Client: The target is a CsoR family transcriptional regulator from Atopobiaceae, possibly only one domain of it. The binder is a 79-residue minibinder.
Target sequence: MDEKDACPHCGALKHTPRAPELKRDVTRRINRAIGQLNGIRAMVEEDRYCGEVLTQLAAVESAVKAISREVMRDHLETCVVERIQAGDTEVTDEVMDLFRKFM
Starting binder sequence: MSRAAEVIERILRRVLEFIRENRREGFPRMSEIFVEAIMELLKVLAVLIRSYPMEEENRRRLGRLLREAEEEFEELIRQ
How does the starting design sit?

Consultant: Two binder helices lie against the target's helices. Near the start of helix 1, Ala4, Val7, Ile8 and Ile11 line up along target residues Ile84 to Thr92, and Arg14 pairs with the target's Asp93. In helix 2, Phe34, Ala37, Ile38 and Leu41 cover the target's Phe99, with Phe34 also reaching Phe102 and Met103. Glu36 and Glu40 form salt bridges with the target's Arg69 and Arg73. In loops, the Ser31 side chain hydrogen-bonds to the backbone of target Phe102, and Tyr52 sits at target Gln85. All of this is computed: the effect of each mutation on binding is inferred from modelled complexes and how their interfaces score, not from measurement.

Client: The first candidate has Ala4 to Met and Leu41 to Gly. What do they do?

Consultant: Ala4 rests on the target's Gln85, and Leu41, in helix 2, on its Phe99. Predicted affinity is much lower, so the working design stays as it is. The model no longer settles on a trustworthy placement, so no new contacts can be read. Glycine has no side chain to cover Phe99 and loosens helices, which may contribute, but the pair isn't separated.

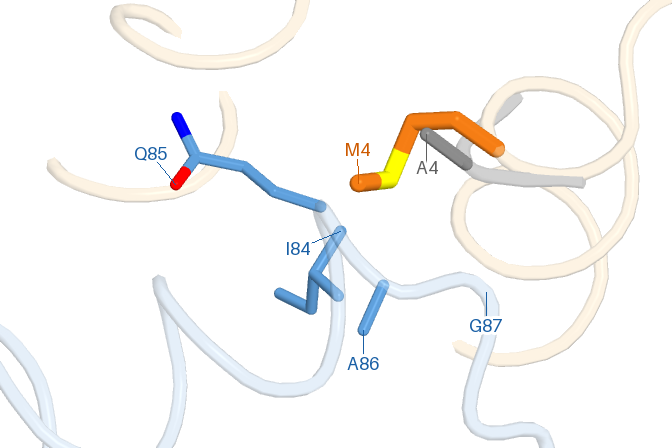
Ala4 to Met laid onto the earlier design's pose, with the old side chain gray, the new one orange and target residues Ile84, Gln85, Ala86 and Gly87 blue. Each close-up shows one of several predicted models, with close polar atoms joined by dashes; the discussion ignores those that don't recur across predictions.

Client: Next, Ile33 to Val with Tyr52 to Ser?

Consultant: Ile33 opens helix 2 against the target's Lys65, Arg69 and Phe102. Tyr52 contacts target Gln85 and hydrogen-bonds to its backbone. Predicted affinity is higher, and both mutations enter the working design. Val33 keeps all three neighbours and adds target Ser68, while Ser52 has no lasting contact and Ala4 loses Gln85. Tyrosine's contacts there seem dispensable, though which mutation helps is unresolved.

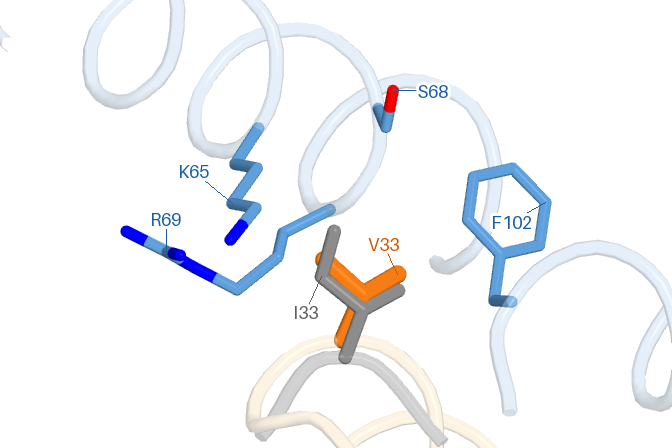
Ile33 to Val beside target residues Lys65, Ser68, Arg69 and Phe102.

Client: What about Arg10 to Glu and Ser31 to Lys?

Consultant: Arg10, in helix 1, lies on the target's Thr89 and Thr92. Ser31, in the loop before helix 2, hydrogen-bonds through its side chain to the backbone of target Phe102. Predicted affinity is much lower, and neither mutation is kept. The binding pose is lost, so the contacts can't say why. One mutation reverses a charge and the other swaps a small side chain for a long charged one; either could be to blame.

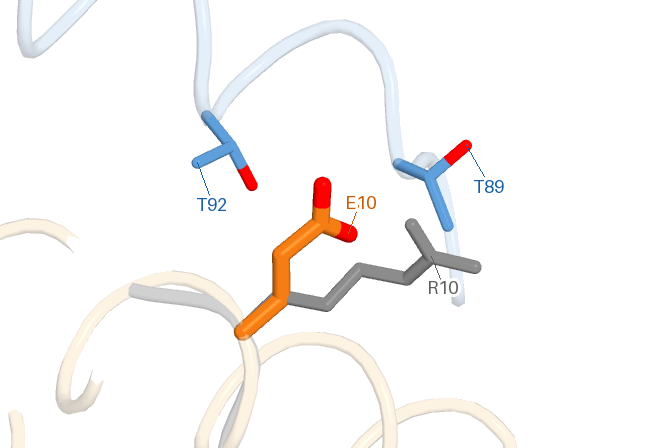
Arg10 to Glu beside target residues Thr89 and Thr92.

Client: Then Phe34 to Leu and Glu36 to Asp, both in helix 2?

Consultant: Phe34 is buried against the target's Phe99, Phe102 and Met103, and Glu36 contacts and pairs with its Arg69. This time predicted affinity is higher, and the working design takes on both. Leu34 holds the same three target residues, Asp36 keeps the salt bridge, and the binder's Phe18 newly reaches target Met96. Leucine is smaller but still nonpolar, which probably suits this oily patch; the two effects can't be told apart.

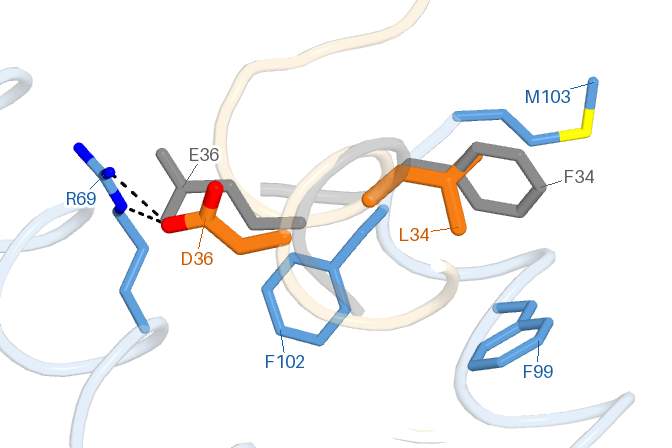
Phe34 to Leu and Glu36 to Asp beside target residues Arg69, Phe99, Phe102 and Met103.

Client: Now Glu32 to Leu with Leu34 to Glu?

Consultant: Glu32 forms a salt bridge with the target's Arg69, while Leu34 covers Phe99, Phe102 and Met103. Exchanging the two characters leaves predicted affinity much lower, and the working design is unchanged. No dependable pose remains. The likely reason is that a negative charge now faces the target's nonpolar patch while Arg69 loses a partner, though the mutations are tested only together.

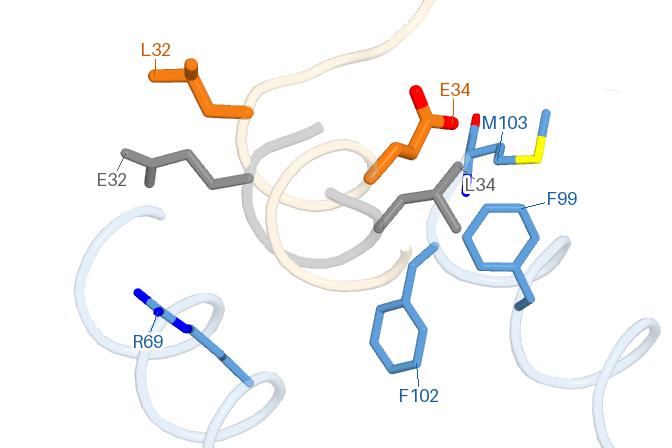
Leu34 to Glu and Glu32 to Leu beside target residues Arg69, Phe99, Phe102 and Met103.

Client: How does Arg14 to Val with Leu48 to Met fare?

Consultant: Arg14, in helix 1, touches the target's Thr92 and Met96 and pairs with Asp93. Leu48, late in helix 2, meets target Ile84 and Gln85. Predicted affinity barely moves, so neither is adopted. Val14 gives up the salt bridge but keeps Thr92 and Met96; Met48 adds the target's Val81. Perhaps the nonpolar contact offsets the lost charge pair.

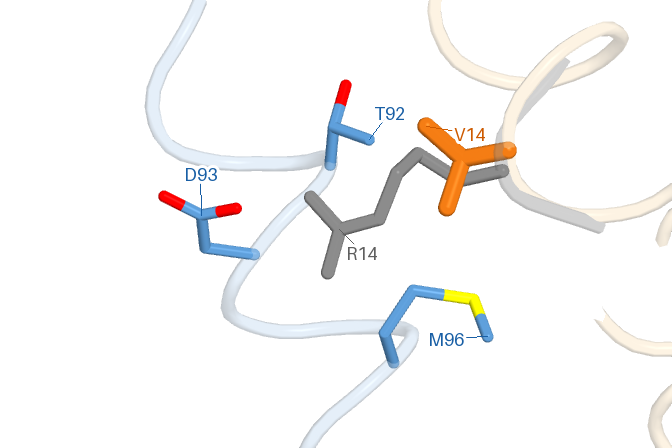
Arg14 to Val beside target residues Thr92, Asp93 and Met96.

Client: And a triple: Val15 to Pro, Val33 to Ser and Ala37 to Met?

Consultant: Val15, in helix 1, only grazes the target's Met96 and Phe99. Val33 lies on Lys65, Ser68, Arg69 and Phe102, and Ala37 on Met72 and Phe99. Predicted affinity is much lower, and all three are dropped. Yet many contacts survive: Pro15 touches target Met96, Ser33 hydrogen-bonds to Arg69, and Met37 gains Arg69 and Phe102. The contacts alone don't explain the fall. Proline is a poor fit inside a helix, a plausible but unisolated cause.

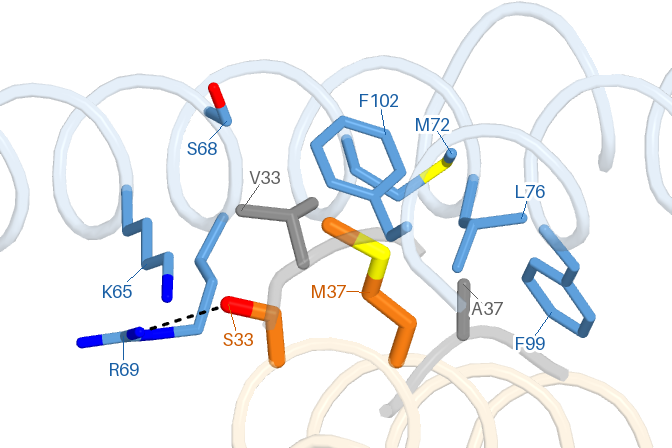
Ala37 to Met and Val33 to Ser beside target residues Lys65, Ser68, Arg69, Met72, Leu76, Phe99 and Phe102.

Client: What of Glu32 to Asp and Met39 to Asp?

Consultant: Glu32 pairs with the target's Arg69, whereas Met39, also in helix 2, has no steady target contact. Predicted affinity is about the same, and the working design keeps its glutamate and methionine. Asp32 makes only marginal contact with Arg69, probably because its side chain is shorter, and Asp39 still meets nothing on the target.

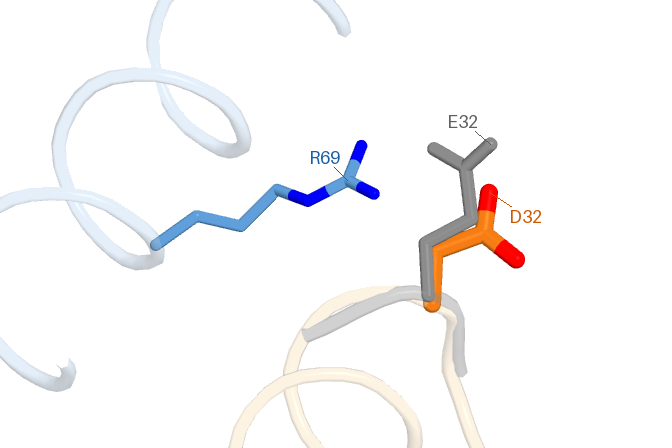
Glu32 to Asp beside target residue Arg69.

Client: Arg3 to Met and Glu21 to Ile, both in helix 1?

Consultant: The Arg3 side chain hydrogen-bonds to the backbone of the target's Gly87; Glu21 touches nothing there. There is no real change in predicted affinity, and neither is carried forward. Met3 stays against Gly87 without the hydrogen bond, which suggests that bond matters little, and Ile21 remains out of contact.

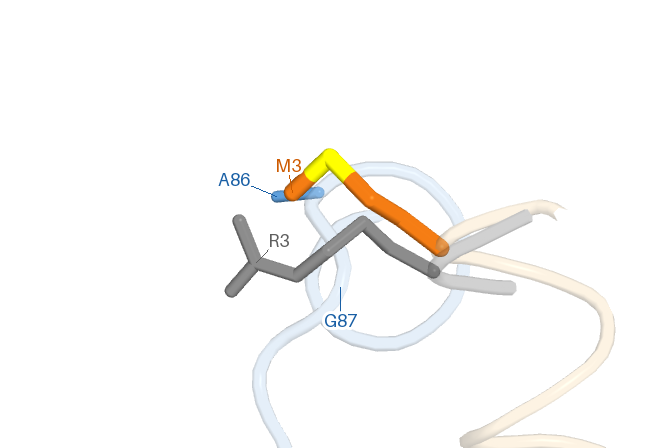
Arg3 to Met beside target residues Ala86 and Gly87.

Client: Next come Arg10 to Lys, Ile38 to Leu and Glu40 to Asp.

Consultant: Arg10 rests on the target's Thr89 and Thr92, and Ile38 on Phe99. Glu40 contacts Arg73, Leu76 and Glu77, pairing with the arginine but sitting near the like-charged Glu77. Predicted affinity holds level, so all three are left out. Lys10 retains only Thr92, Leu38 still covers Phe99, and Asp40 touches only Arg73. These are mild swaps that keep each side chain's charge or nonpolar character.

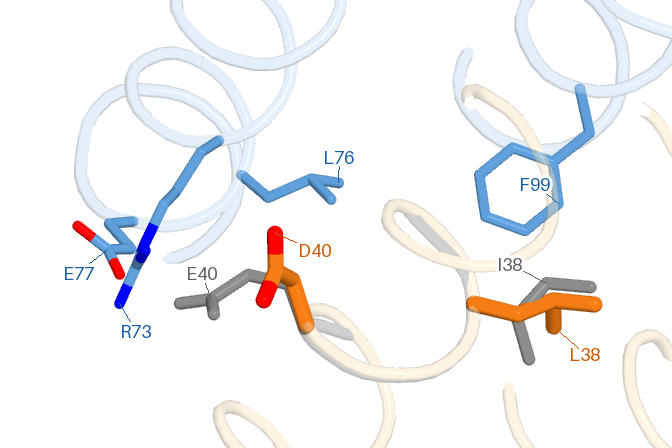
Glu40 to Asp and Ile38 to Leu beside target residues Arg73, Leu76, Glu77 and Phe99.

Client: And Val7 to Leu with Arg14 to Ser?

Consultant: Val7, in helix 1, nestles against the target's Ile84, Gly87 and Thr89; Arg14 holds Thr92, Met96 and Asp93. Predicted affinity is lower, and the working design stands. Leu7 trades target Thr89 for Asp88, Ser14 keeps only Met96, and Arg10 loses Thr89. Small, polar serine probably covers less of the target than arginine or valine does, but Leu7 may share the blame.

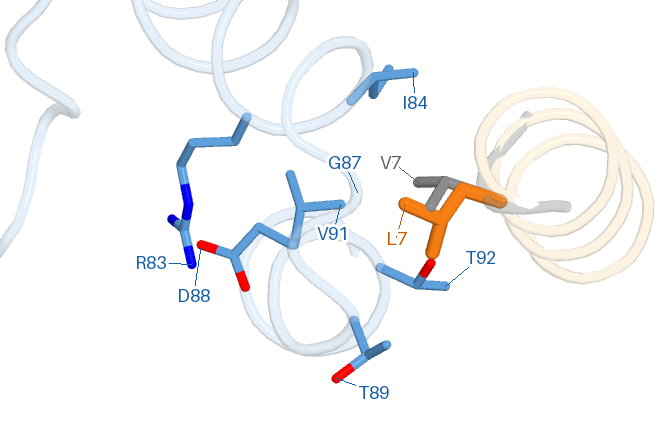
Val7 to Leu beside target residues Arg83, Ile84, Gly87, Asp88, Thr89, Val91 and Thr92.

Client: Glu9 to Asp, with Glu32 to Asp again?

Consultant: Glu9, in helix 1, has no steady contact with the target, and Glu32 pairs with its Arg69. Predicted affinity is again much the same, and neither mutation is kept. Asp9 stays clear of the target, Asp32 once more just brushes Arg69, and the binder's Leu41 loses target Leu76. The salt bridge from position 32 appears useful at most, not essential.

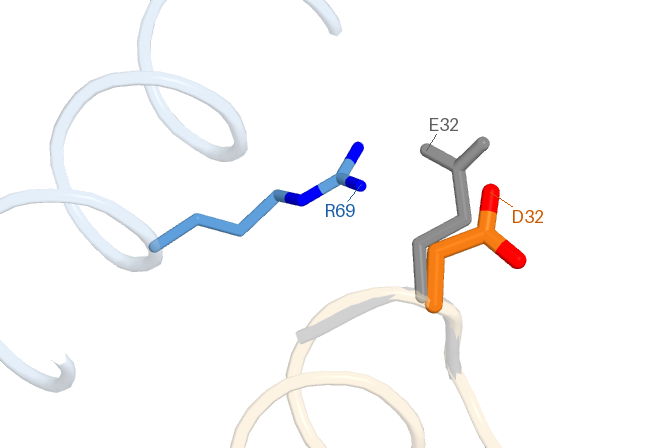
Glu32 to Asp, paired here with Glu9 to Asp, beside target residue Arg69.

Client: What about two tyrosines, Glu40 to Tyr and Leu48 to Tyr?

Consultant: Glu40 touches the target's Arg73, Leu76 and Glu77, with its salt bridge to Arg73; Leu48 sits on Ile84 and Gln85. Predicted affinity shows no meaningful shift, and both are set aside. Tyr40 hydrogen-bonds to target Glu77, and Tyr48 adds Val81. The binder's Asp36 now pairs with target Arg73 instead of Arg69, so charge contacts rearrange without a net gain.

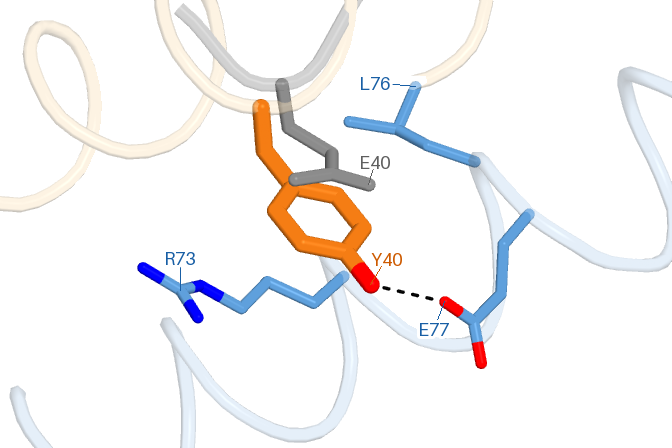
Glu40 to Tyr beside target residues Arg73, Leu76 and Glu77.

Client: Ala4 to Ser and Ile8 to Leu, near the start of helix 1?

Consultant: Ala4 lightly touches the target's Ile84, Gln85 and Gly87, and Ile8 rests on Ile84. Predicted affinity is practically unchanged, so the original residues remain. Ser4 contacts Gln85 and Leu8 still covers Ile84. Both swaps are close in size, which fits the flat result.

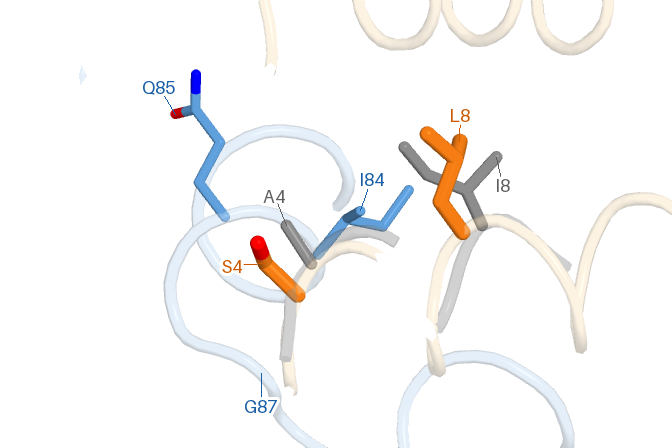
Ala4 to Ser and Ile8 to Leu beside target residues Ile84, Gln85 and Gly87.

Client: Then Ile8 to Met with Glu21 to Arg?

Consultant: Ile8 covers the target's Ile84, and Glu21 has no target contact. Predicted affinity stays where it was, and neither is adopted. Met8 holds Ile84, as a nonpolar side chain should, and Arg21 still reaches nothing on the target.

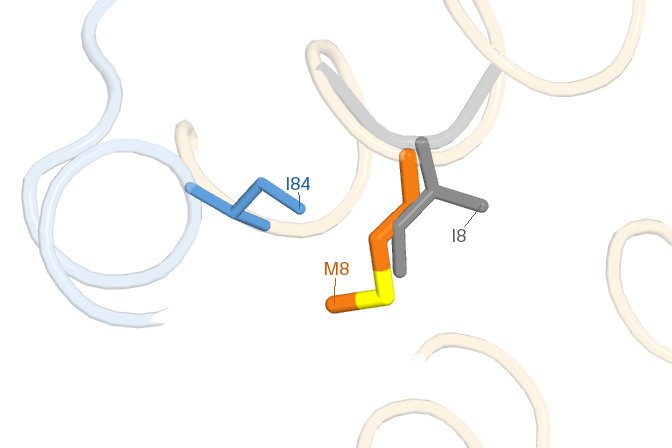
Ile8 to Met beside target residue Ile84.

Client: Another triple: Arg10 to Thr, Ile11 to Leu and Ser52 to Glu?

Consultant: Arg10 lies on the target's Thr89 and Thr92, Ile11 on Ile84 and Thr92, and Ser52 has no steady contact. Predicted affinity is higher, and all three join the working design. Thr10 keeps target Thr92, Leu11 exchanges Ile84 for Val95, and Glu52 hydrogen-bonds to Gln85. That new polar contact may help, but nothing separates the three contributions.

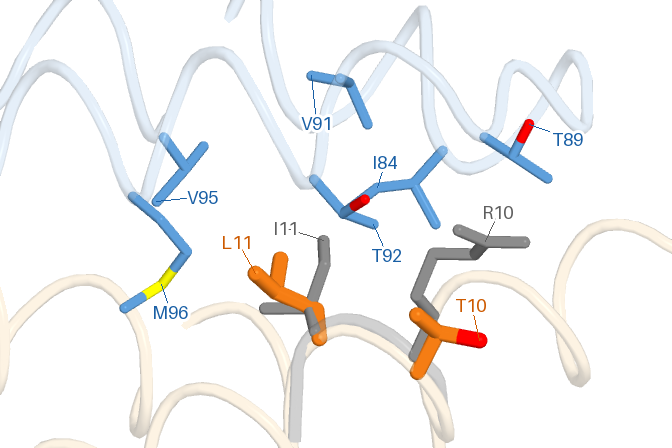
Ile11 to Leu and Arg10 to Thr beside target residues Ile84, Thr89, Val91, Thr92, Val95 and Met96.

Client: And Arg29 to Met with Glu40 to Thr?

Consultant: Arg29, in the loop between the helices, just grazes the target's Met103. Glu40 touches Arg73, Leu76 and Glu77, with its charge close to Glu77's. Predicted affinity is about equal, so neither is taken up. Met29 loses its slight contact, while Thr40 keeps all three neighbours without a charge, consistent with a tolerant position.

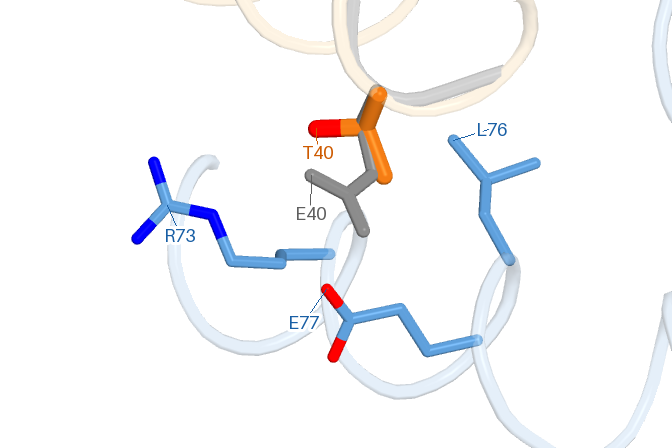
Glu40 to Thr beside target residues Arg73, Leu76 and Glu77.

Client: Which design is best overall, then?

Consultant: The working design after the Arg10, Ile11 and Ser52 mutations. It also carries Val33, Leu34 and Asp36, and its predicted affinity is much higher than the starting design's. Whether it binds in reality is unknown.
Final binder sequence: MSRAAEVIETLLRRVLEFIRENRREGFPRMSEVLVDAIMELLKVLAVLIRSEPMEEENRRRLGRLLREAEEEFEELIRQ

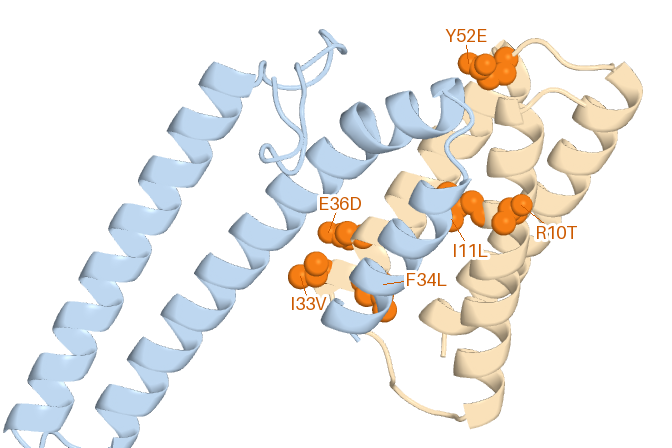
The whole final complex, with the target pale blue, the binder pale orange and the side chains that differ from the start shown as orange spheres.

Client: So what does this target want from a binder?

Consultant: The predictions favor a nonpolar core on helix 2. Positions 34, 37, 38 and 41 cover the target's Phe99, and position 34 also meets Phe102 and Met103. Leucine serves well at 34, and isoleucine or leucine at 38. Valine at 33 suits the edge formed by target Lys65, Arg69 and Phe102.

Beside that core, acids at 32 and 36 suit the target's Arg69, although shortening Glu32 to aspartate costs little. On helix 1, the predictions favor modest nonpolar residues at 7, 8 and 11 along Ile84 to Val95, with threonine acceptable at 10. Position 14 seems to want either arginine or a nonpolar side chain; serine there coincides with a loss. Glutamate at 52 can engage Gln85. Positions 40 and 48 accept varied side chains.

What to avoid is less certain, because the failures come in combinations. The predictions speak against an acid at 34 together with loss of the acid at 32, glycine at 41 alongside methionine at 4, and glutamate at 10 alongside lysine at 31. They also disfavor proline at 15 when combined with serine at 33 and methionine at 37.